Researcher: The target is a putative pterin-4-alpha-carbinolamine dehydratase from Actinomycetes: MPELLSDAQIDEAMADLKDWRREGNTLRRTVEAYDFPTAIRILDAVAVETEKLGHHPDVDLRYKTLHFSLTTHSVGGLTVLDTELAHRIETAAGSYVRAHE

The starting antibody Fv, with heavy (HC) and light (LC) chains each numbered sequentially, is: VH: QVQLVQSGAEVKKPGASVKVSCKASGYTSTRSPINWMRQAPGQGLEWMGWIKLNNDETTYADKFQGRVTFTLDTSISTAYMELSRLRSDDTAVYYCARMRLTGLVRYLDKWGQGTLVTVSS VL: DVVMTQSPLSLPVTLGQPASISCRSSQSLDESNEFAGLHWYLQKPGQSPQLLIYLVRLIDWGVPDRFSGSGSGTDFTLKISRVEAEDVGVYYCMQSEQGRYTFGQGTKLEIK

Co-folded model of the target and the binder:
């Protein structure tokens, strides 16, 4: 079971996650895809990575916009699993956004 | 996607110095130190040290203290490793790698392609 | 410095069979944290090392999930559930505790 990150550790991690924001014990990110099929492809890529990490986001998909929320419910806060999943989401989003430019 | 591209192979004589470059491209945090490793022919990996991109803070492995210098040119996103007073057993492939932080734990997530340095008379 | 000792140093494996590589540290890497600073790299023939697993058990981006990591304290294990031809190469563990890094000697995996 992963340990809670301190505020200092979270601040360090957030420096590399510039499009993410911290709201208490939750990390949040909004990704606007090029179109609805692209949003689905991003989510599918994220799903593959969530299985590898054994950690999953809360996701709200509105048309072509994905809203991700990350927390580690079992420990009631933010852990390394949350920050690592955030990086995986950035990689997935970047891959599919760049494919349509 | 982060890429680390290193300078080309070099041939040096004993007593000389070599300077290997490592250019980062893509999304690289200023908090992501660059590490240097080497691998002699047929041997394993050996850590040489790291340099922080934001303040030039360095740490050198004891074996290389006094012979190696890491520097950084942030304007071109390039780190340098200079090894002086070369000897034949410094012949190796030299690698740079990006360090990522996760909590207090550090790991090397992206590696350059390697630079062969040959030291022979 | 922390010494990392791998076993075996040579690992011939039949395609499709499991493989297991051990890595032992001379000091505990953090007994209370299953996400210690212990990582696994693969160096395929003629290539630079690539990250497979970090923090003992987290599988890196793009790495197949047939790779897994486990362990704590001083004893760590990399497992491949079914070896494929592309898995050939030298596997290194590395510890990153205390800001100084050391690698194991490497384990050469090859198809017999």
């Amino acid at each position: 079971m992963p340990e809670l990150l301190s505020d200092a550790q979270i601040d360090e991690a957030m420096a590399d996650l510039k499009d993410w924001r911290r709201e208490g014990n939750t990390l949040r990110r909004t990704v606007e895809a090029y179109d609805f099929p692209t949003a689905i492809r991003i989510l599918d890529a994220v799903a593959v990575e969530t299985e590898k990490l054994g950690h999953h986001p809360d996701v709200d998909l509105r048309y072509k916009t994905l809203h991700f929320s990350l927390t580690t419910h079992s420990v009631g806060g933010l852990t390394v699993l949350d920050t690592e999943l955030a990086h995986r989401i950035e990689t997935a989003a970047g891959s599919y956004v760049r494919a349509h430019e | 996607q982060v890429q680390l591209v290193q300078s080309g192979a070099e041939v040096k004589k004993p007593g000389a110095s070599v300077k290997v470059s490592c250019k980062a491209s893509g999304y690289t945090s200023t908090r992501s130190p660059i590490n240097w490793m080497r691998q002699a022919p047929g041997q394993g990996l050996e850590w040489m040290g790291w340099i922080k991109l934001n303040n030039d803070e360095t740490t050198y492995a004891d074996k290389f203290q006094g012979r190696v210098t890491f520097t950084l040119d942030t304007s071109i996103s390039t780190a340098y490793m200079e090894l002086s007073r070369l000897r034949s057993d410094d012949t190796a492939v030299y690698y740079c790698a990006r360090m990522r932080l996760t909590g207090l734990v550090r790991y090397l997530d992206k590696w350059g392609q390697g630079t062969l340095v040959t030291v022979s008379s | 410095d922390v010494v990392m000792t791998q076993s075996p140093l040579s690992l011939p494996v039949t395609l499709g069979q499991p493989a297991s590589i051990s890595c032992r540290s001379s000091q505990s890497l953090d007994e209370s944290n299953e996400f210690a600073g212990l990582h696994w790299y693969l160096q395929k023939p003629g290539q630079s090392p690539q990250l497979l697993i970090y923090l003992v058990r987290l599988i890196d981006w793009g790495v197949p999930d047939r790779f897994s990591g486990s362990g704590s304290g001083t004893d760590f294990t990399l497992k491949i559930s079914r070896v494929e031809a592309e898995d050939v190469g030298v596997y290194y563990c590395m510890q990153s505790e205390q800001g100084r890094y050391t690698f194991g000697q490497g384990t050469k995996l090859e198809i017999k």

Modeller: Every structure and outcome here is a computed prediction, not a laboratory measurement.

Researcher: What does LC L58H do?

Modeller: Predicted affinity falls sharply against the starting design. LC L58, in CDR-L2, rests against target L53 and L81, and the mutant has no reliable pose. A polar histidine probably suits that hydrophobic patch poorly.

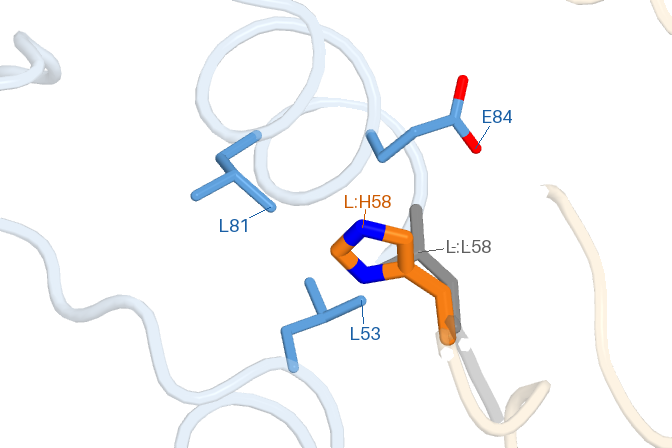
LC L58H is overlaid on the earlier pose, with the old side chain gray, the new one orange and target L53, L81 and E84 blue. Only one of the repeated predictions is pictured each time, with dashes for its possible hydrogen bonds; a bond that most other predictions lack is treated as absent in the text.

Researcher: And HC R100Y + LC S32K + LC W61S?

Modeller: There is a large fall in predicted affinity. HC R100 in CDR-H3 hydrogen-bonds to target H87, LC S32 in CDR-L1 grazes target E3, and LC W61 in CDR-L2 lies against target E49, R88 and T91. Serine could hardly cover the same surface as tryptophan, but the mutant's pose is uncertain and no single mutation can be blamed.

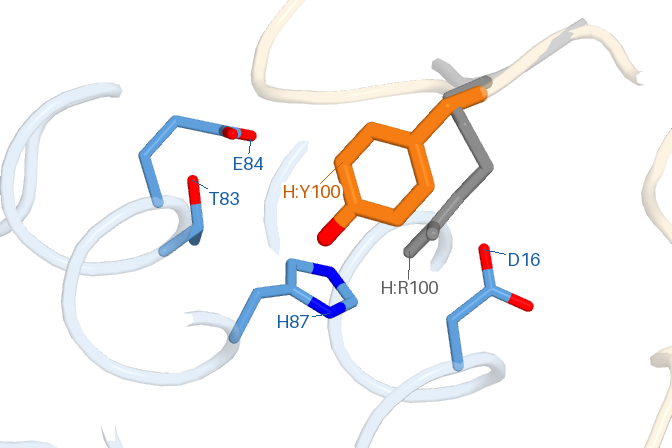
HC R100Y is overlaid on the earlier pose beside target D16, T83, E84 and H87.

Researcher: What about HC T102H + HC L104N + LC W61S?

Modeller: Predicted affinity drops steeply. In CDR-H3, HC T102 touches target V80 and hydrogen-bonds to target E84, while HC L104 meets target Q9. The new contacts are unclear. Added bulk, added polarity or the loss of the tryptophan could each contribute.

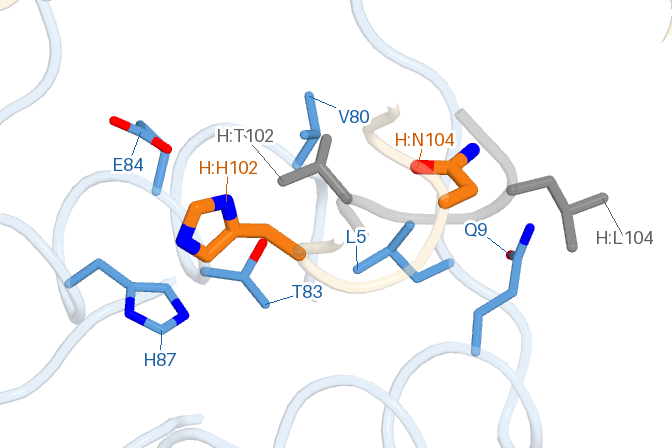
HC T102H + HC L104N is shown with target L5, Q9, V80 and E84.

Researcher: How does LC E34D + LC L55T + LC W61L fare?

Modeller: It loses much predicted affinity. LC E34 in CDR-L1 hydrogen-bonds to the backbone of target M1, and LC L55 in CDR-L2 sits against target V80. All three replacements are smaller and may not reach their partners, though there is no dependable pose to check.

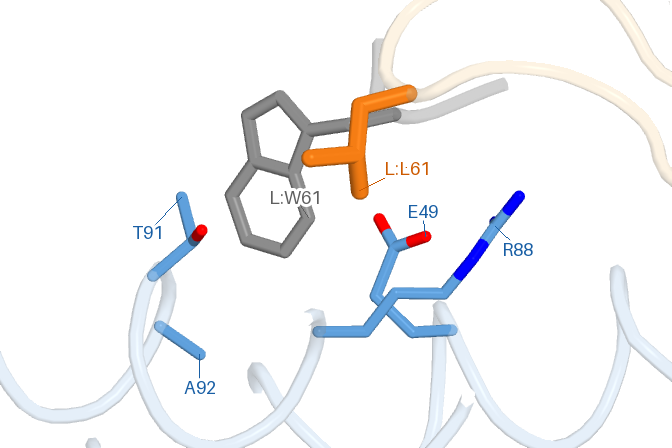
LC W61L appears with target E49, R88, T91 and A92.

Researcher: What happens with HC S29R + HC R100H + LC Y54N?

Modeller: Predicted affinity falls. HC S29 in CDR-H1 hydrogen-bonds to target D16, as HC R100 does to target H87. The framework residue LC Y54 lies on target E84 and hydrogen-bonds to both it and target R88. Asparagine seems too short to do the same, but the mutant cannot be placed with confidence.

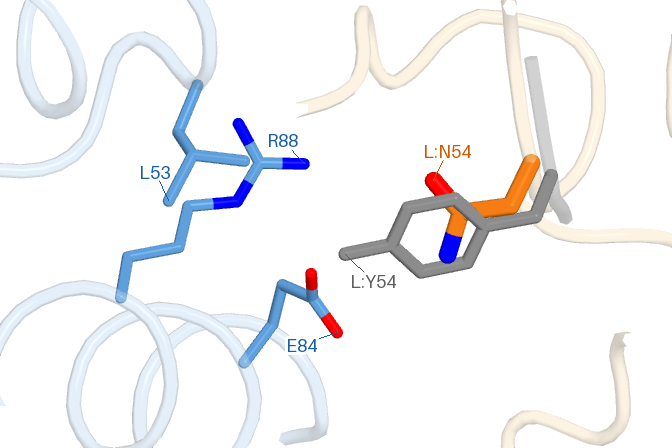
LC Y54N is shown with target L53, E84 and R88.

Researcher: And HC R100E + LC E34M + LC Y54N?

Modeller: Predicted affinity falls a long way, and no trustworthy pose emerges. Glutamate at HC 100 would bring negative charge near target E84, and methionine is a poor substitute in the hydrogen bond to target M1. Either may add to the effect of removing the tyrosine.

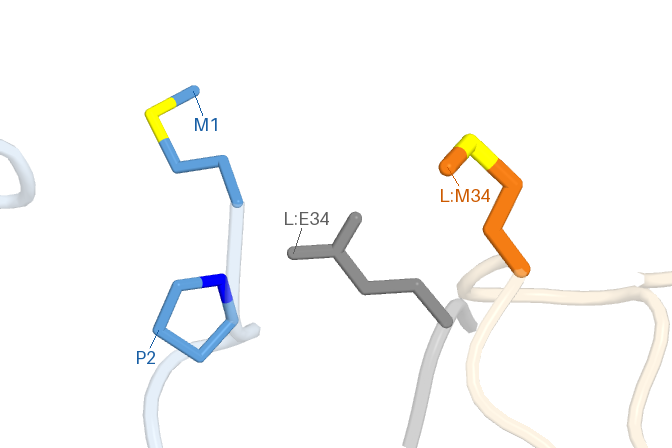
LC E34M is overlaid on the earlier pose near target M1 and P2.

Researcher: What does HC G103A do?

Modeller: Predicted affinity rises, making this mutant the running best. The CDR-H3 glycine only brushes target L5, Q9 and E12, whereas alanine packs against L5. HC L104 shifts from target Q9 to L5 and V80, while HC T102 loses its hydrogen bond to target E84. The added methyl plausibly improves hydrophobic packing and may steady the loop.

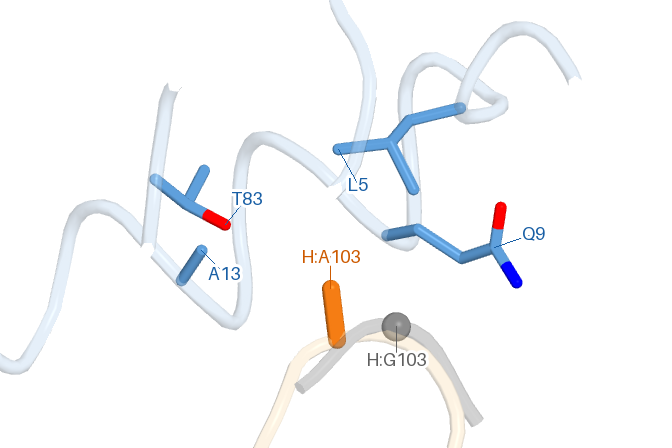
HC G103A appears with target L5, Q9, A13 and T83.

Researcher: From there, what about HC A103T + LC F35I + LC L55Y?

Modeller: The fall in predicted affinity is large. HC A103 sits on target L5, LC F35 in CDR-L1 covers target P2, V80 and L81, and LC L55 now just skims V80. Threonine and tyrosine may crowd these sites, and isoleucine lacks the broad aromatic face, but the mutant's placement is unresolved.

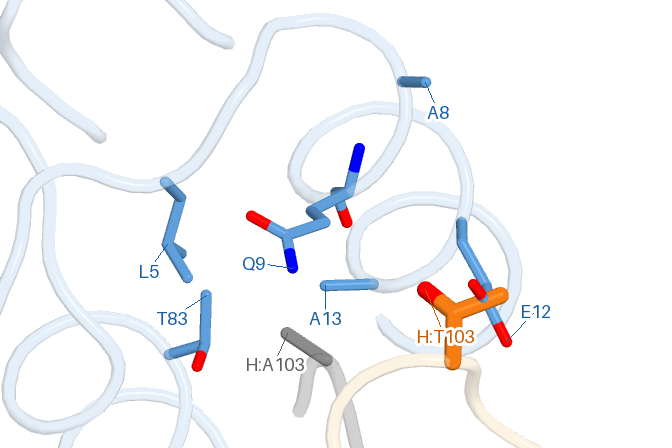
HC A103T is overlaid on the earlier pose among target L5, Q9, E12 and A13.

Researcher: How about HC R31N + HC E57K + HC L101V?

Modeller: This raises predicted affinity, and all three mutations join the running best. HC R31 in CDR-H1 gives up a salt bridge to target E12, and asparagine makes no lasting contact. HC 57 in CDR-H2 has none before or after, and HC V101 in CDR-H3 gains only a glancing touch on target E12. Target V80 gains packing from LC L55 but loses it from LC F35. These contacts do not explain the rise.

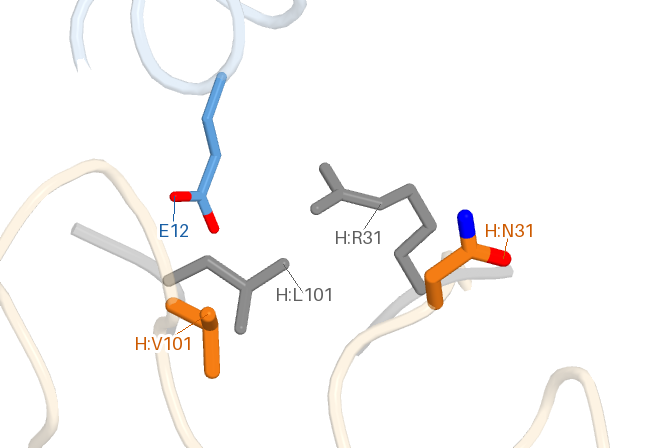
HC R31N + HC L101V is shown with target E12.

Researcher: What comes of HC V105Y + LC N33H + LC W61N?

Modeller: Predicted affinity drops heavily. In the running best, HC V105 in CDR-H3 leans on target E84, LC N33 in CDR-L1 grazes target E3, and LC W61 covers target E49, T91 and A92. Without a reliable pose, crowding by tyrosine and lost tryptophan packing are both possible causes.

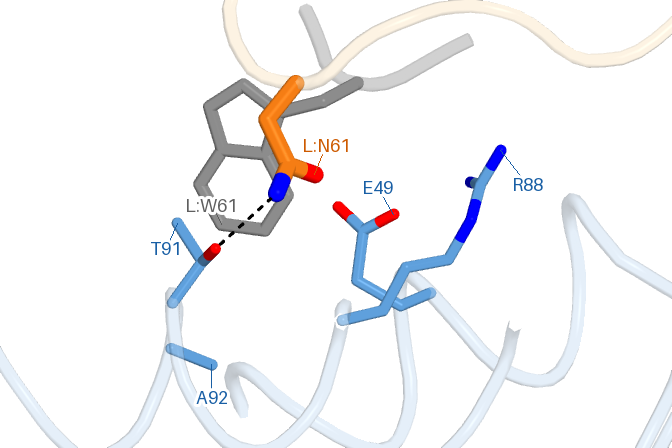
LC W61N appears with target E49, R88, T91 and A92.

Researcher: And LC S32G?

Modeller: Predicted affinity holds about level, so the running best keeps serine. Neither residue makes steady contact with the target, which probably explains the tolerance.

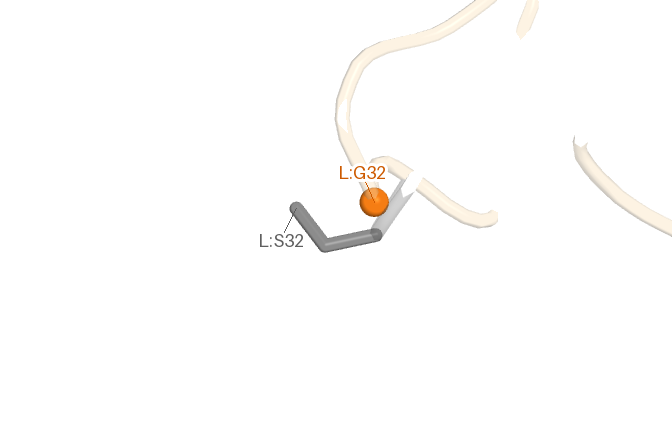
LC S32G is shown with no target residue near enough to draw.

Researcher: What about LC W61N alone?

Modeller: Predicted affinity falls sharply, and the pose becomes uncertain. This isolates the position: a small polar amide apparently cannot replace the broad indole ring across target E49, T91 and A92. That fits the steep falls of every earlier mutant lacking this tryptophan, without showing that their other mutations are harmless.

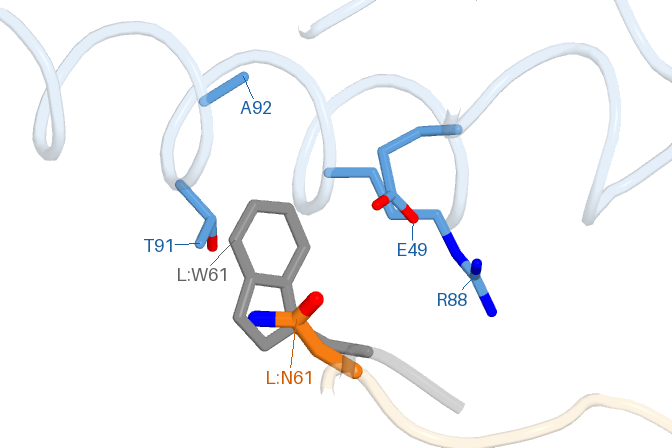
LC W61N is shown beside target E49, R88, T91 and A92.

Researcher: What does HC N54S do?

Modeller: It leaves predicted affinity essentially unchanged and is not carried forward. This CDR-H2 position has no persistent target contact with either side chain.

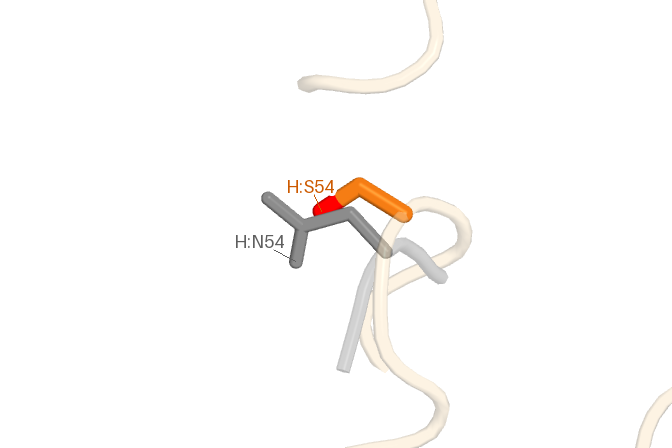
HC N54S is shown with no target residue close enough to include.

Researcher: How does HC T102S + HC A103F + LC Y54F fare?

Modeller: Predicted affinity falls far below the running best. Beforehand, HC T102 only brushes the target, while HC A103 touches target L5 and bonds through its backbone to target E12. Phenylalanine may be too large there, and at LC 54 it lacks the hydroxyl for hydrogen bonds to target E84 and R88. No dependable pose separates these explanations.

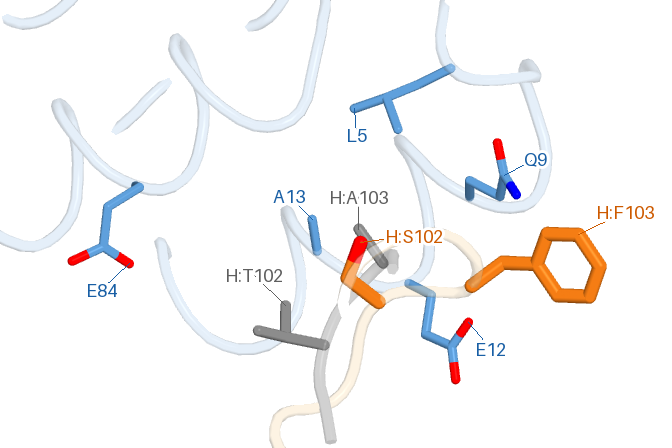
HC T102S + HC A103F appears with target L5, Q9, E12, A13 and E84.

Researcher: And HC T102S + HC L104I + LC V56T?

Modeller: Predicted affinity rises, and this becomes the running best. HC S102 hydrogen-bonds to target H87, where threonine only skimmed target E12, A13 and E84. HC 104 trades target L5 and Q9 for V80, while LC 56 in CDR-L2 still has no steady contact. Nearby, HC A103 adds packing on target Q9, HC V101 settles against target E12, and HC R106 forms a salt bridge with that glutamate. CDR-H3 seems to seat better overall, though no single mutation can take the credit.

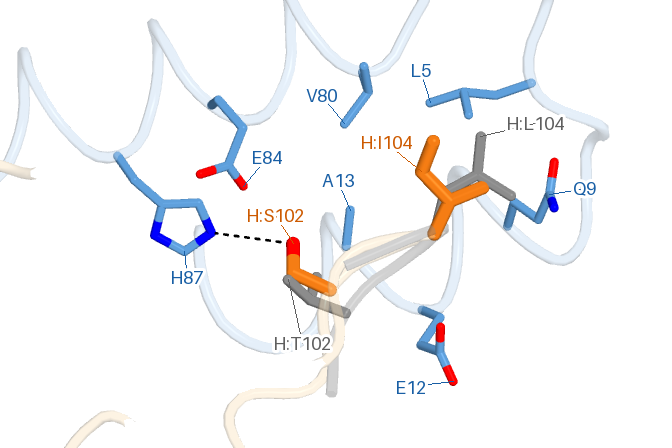
HC T102S + HC L104I is shown with target L5, Q9, E12, V80 and H87.

Researcher: What happens with HC S102N + HC V105I + LC L55I?

Modeller: Predicted affinity takes a steep fall. The original residues contact target H87, E84 and V80 respectively, and their replacements cannot be placed reliably. Two side chains grow and one changes its branching, so the fit here may be tight.

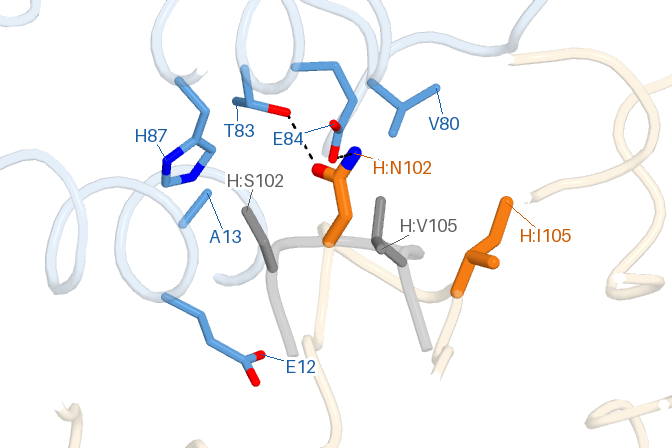
HC S102N + HC V105I appears with target E12, V80, T83, E84 and H87.

Researcher: Which design is best overall?

Modeller: The one carrying HC R31N + HC E57K + HC L101V + HC T102S + HC G103A + HC L104I + LC V56T. Its predicted affinity is far above the starting design's, and its interface is modelled with confidence. Its sequence is: VH: QVQLVQSGAEVKKPGASVKVSCKASGYTSTNSPINWMRQAPGQGLEWMGWIKLNNDKTTYADKFQGRVTFTLDTSISTAYMELSRLRSDDTAVYYCARMRVSAIVRYLDKWGQGTLVTVSS VL: DVVMTQSPLSLPVTLGQPASISCRSSQSLDESNEFAGLHWYLQKPGQSPQLLIYLTRLIDWGVPDRFSGSGSGTDFTLKISRVEAEDVGVYYCMQSEQGRYTFGQGTKLEIK

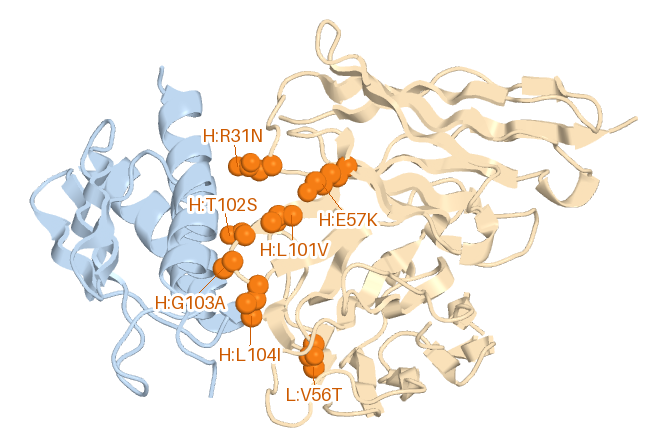
The whole final complex has the target pale blue, the binder pale orange and the side chains changed from the start as orange spheres.

Researcher: What does this target want from a binder?

Modeller: On the light chain, the predictions favor a broad aromatic, LC W61, over target E49, R88 and T91, and a hydrophobic LC L58 against target L53. Single mutations support both. The evidence is less direct for keeping LC F35 and LC L55 on the hydrophobic target residues P2, V80 and L81, LC Y54 hydrogen-bonded to target E84 and R88, and LC E34 bonded to the backbone of target M1.

In CDR-H3, they favor alanine over glycine at HC 103, against target L5. The best design also has a small hydroxyl, HC S102, at target H87, and compact nonpolar HC V101, I104 and V105 against target E12, V80 and E84. The positive HC R100 and R106 pair with target E84 and E12.

The predictions disfavor histidine at LC 58 and smaller residues at LC 61. Judging only from combined mutants, they also argue against replacing LC Y54 or HC R100, and against adding bulk to HC S102, A103 or V105.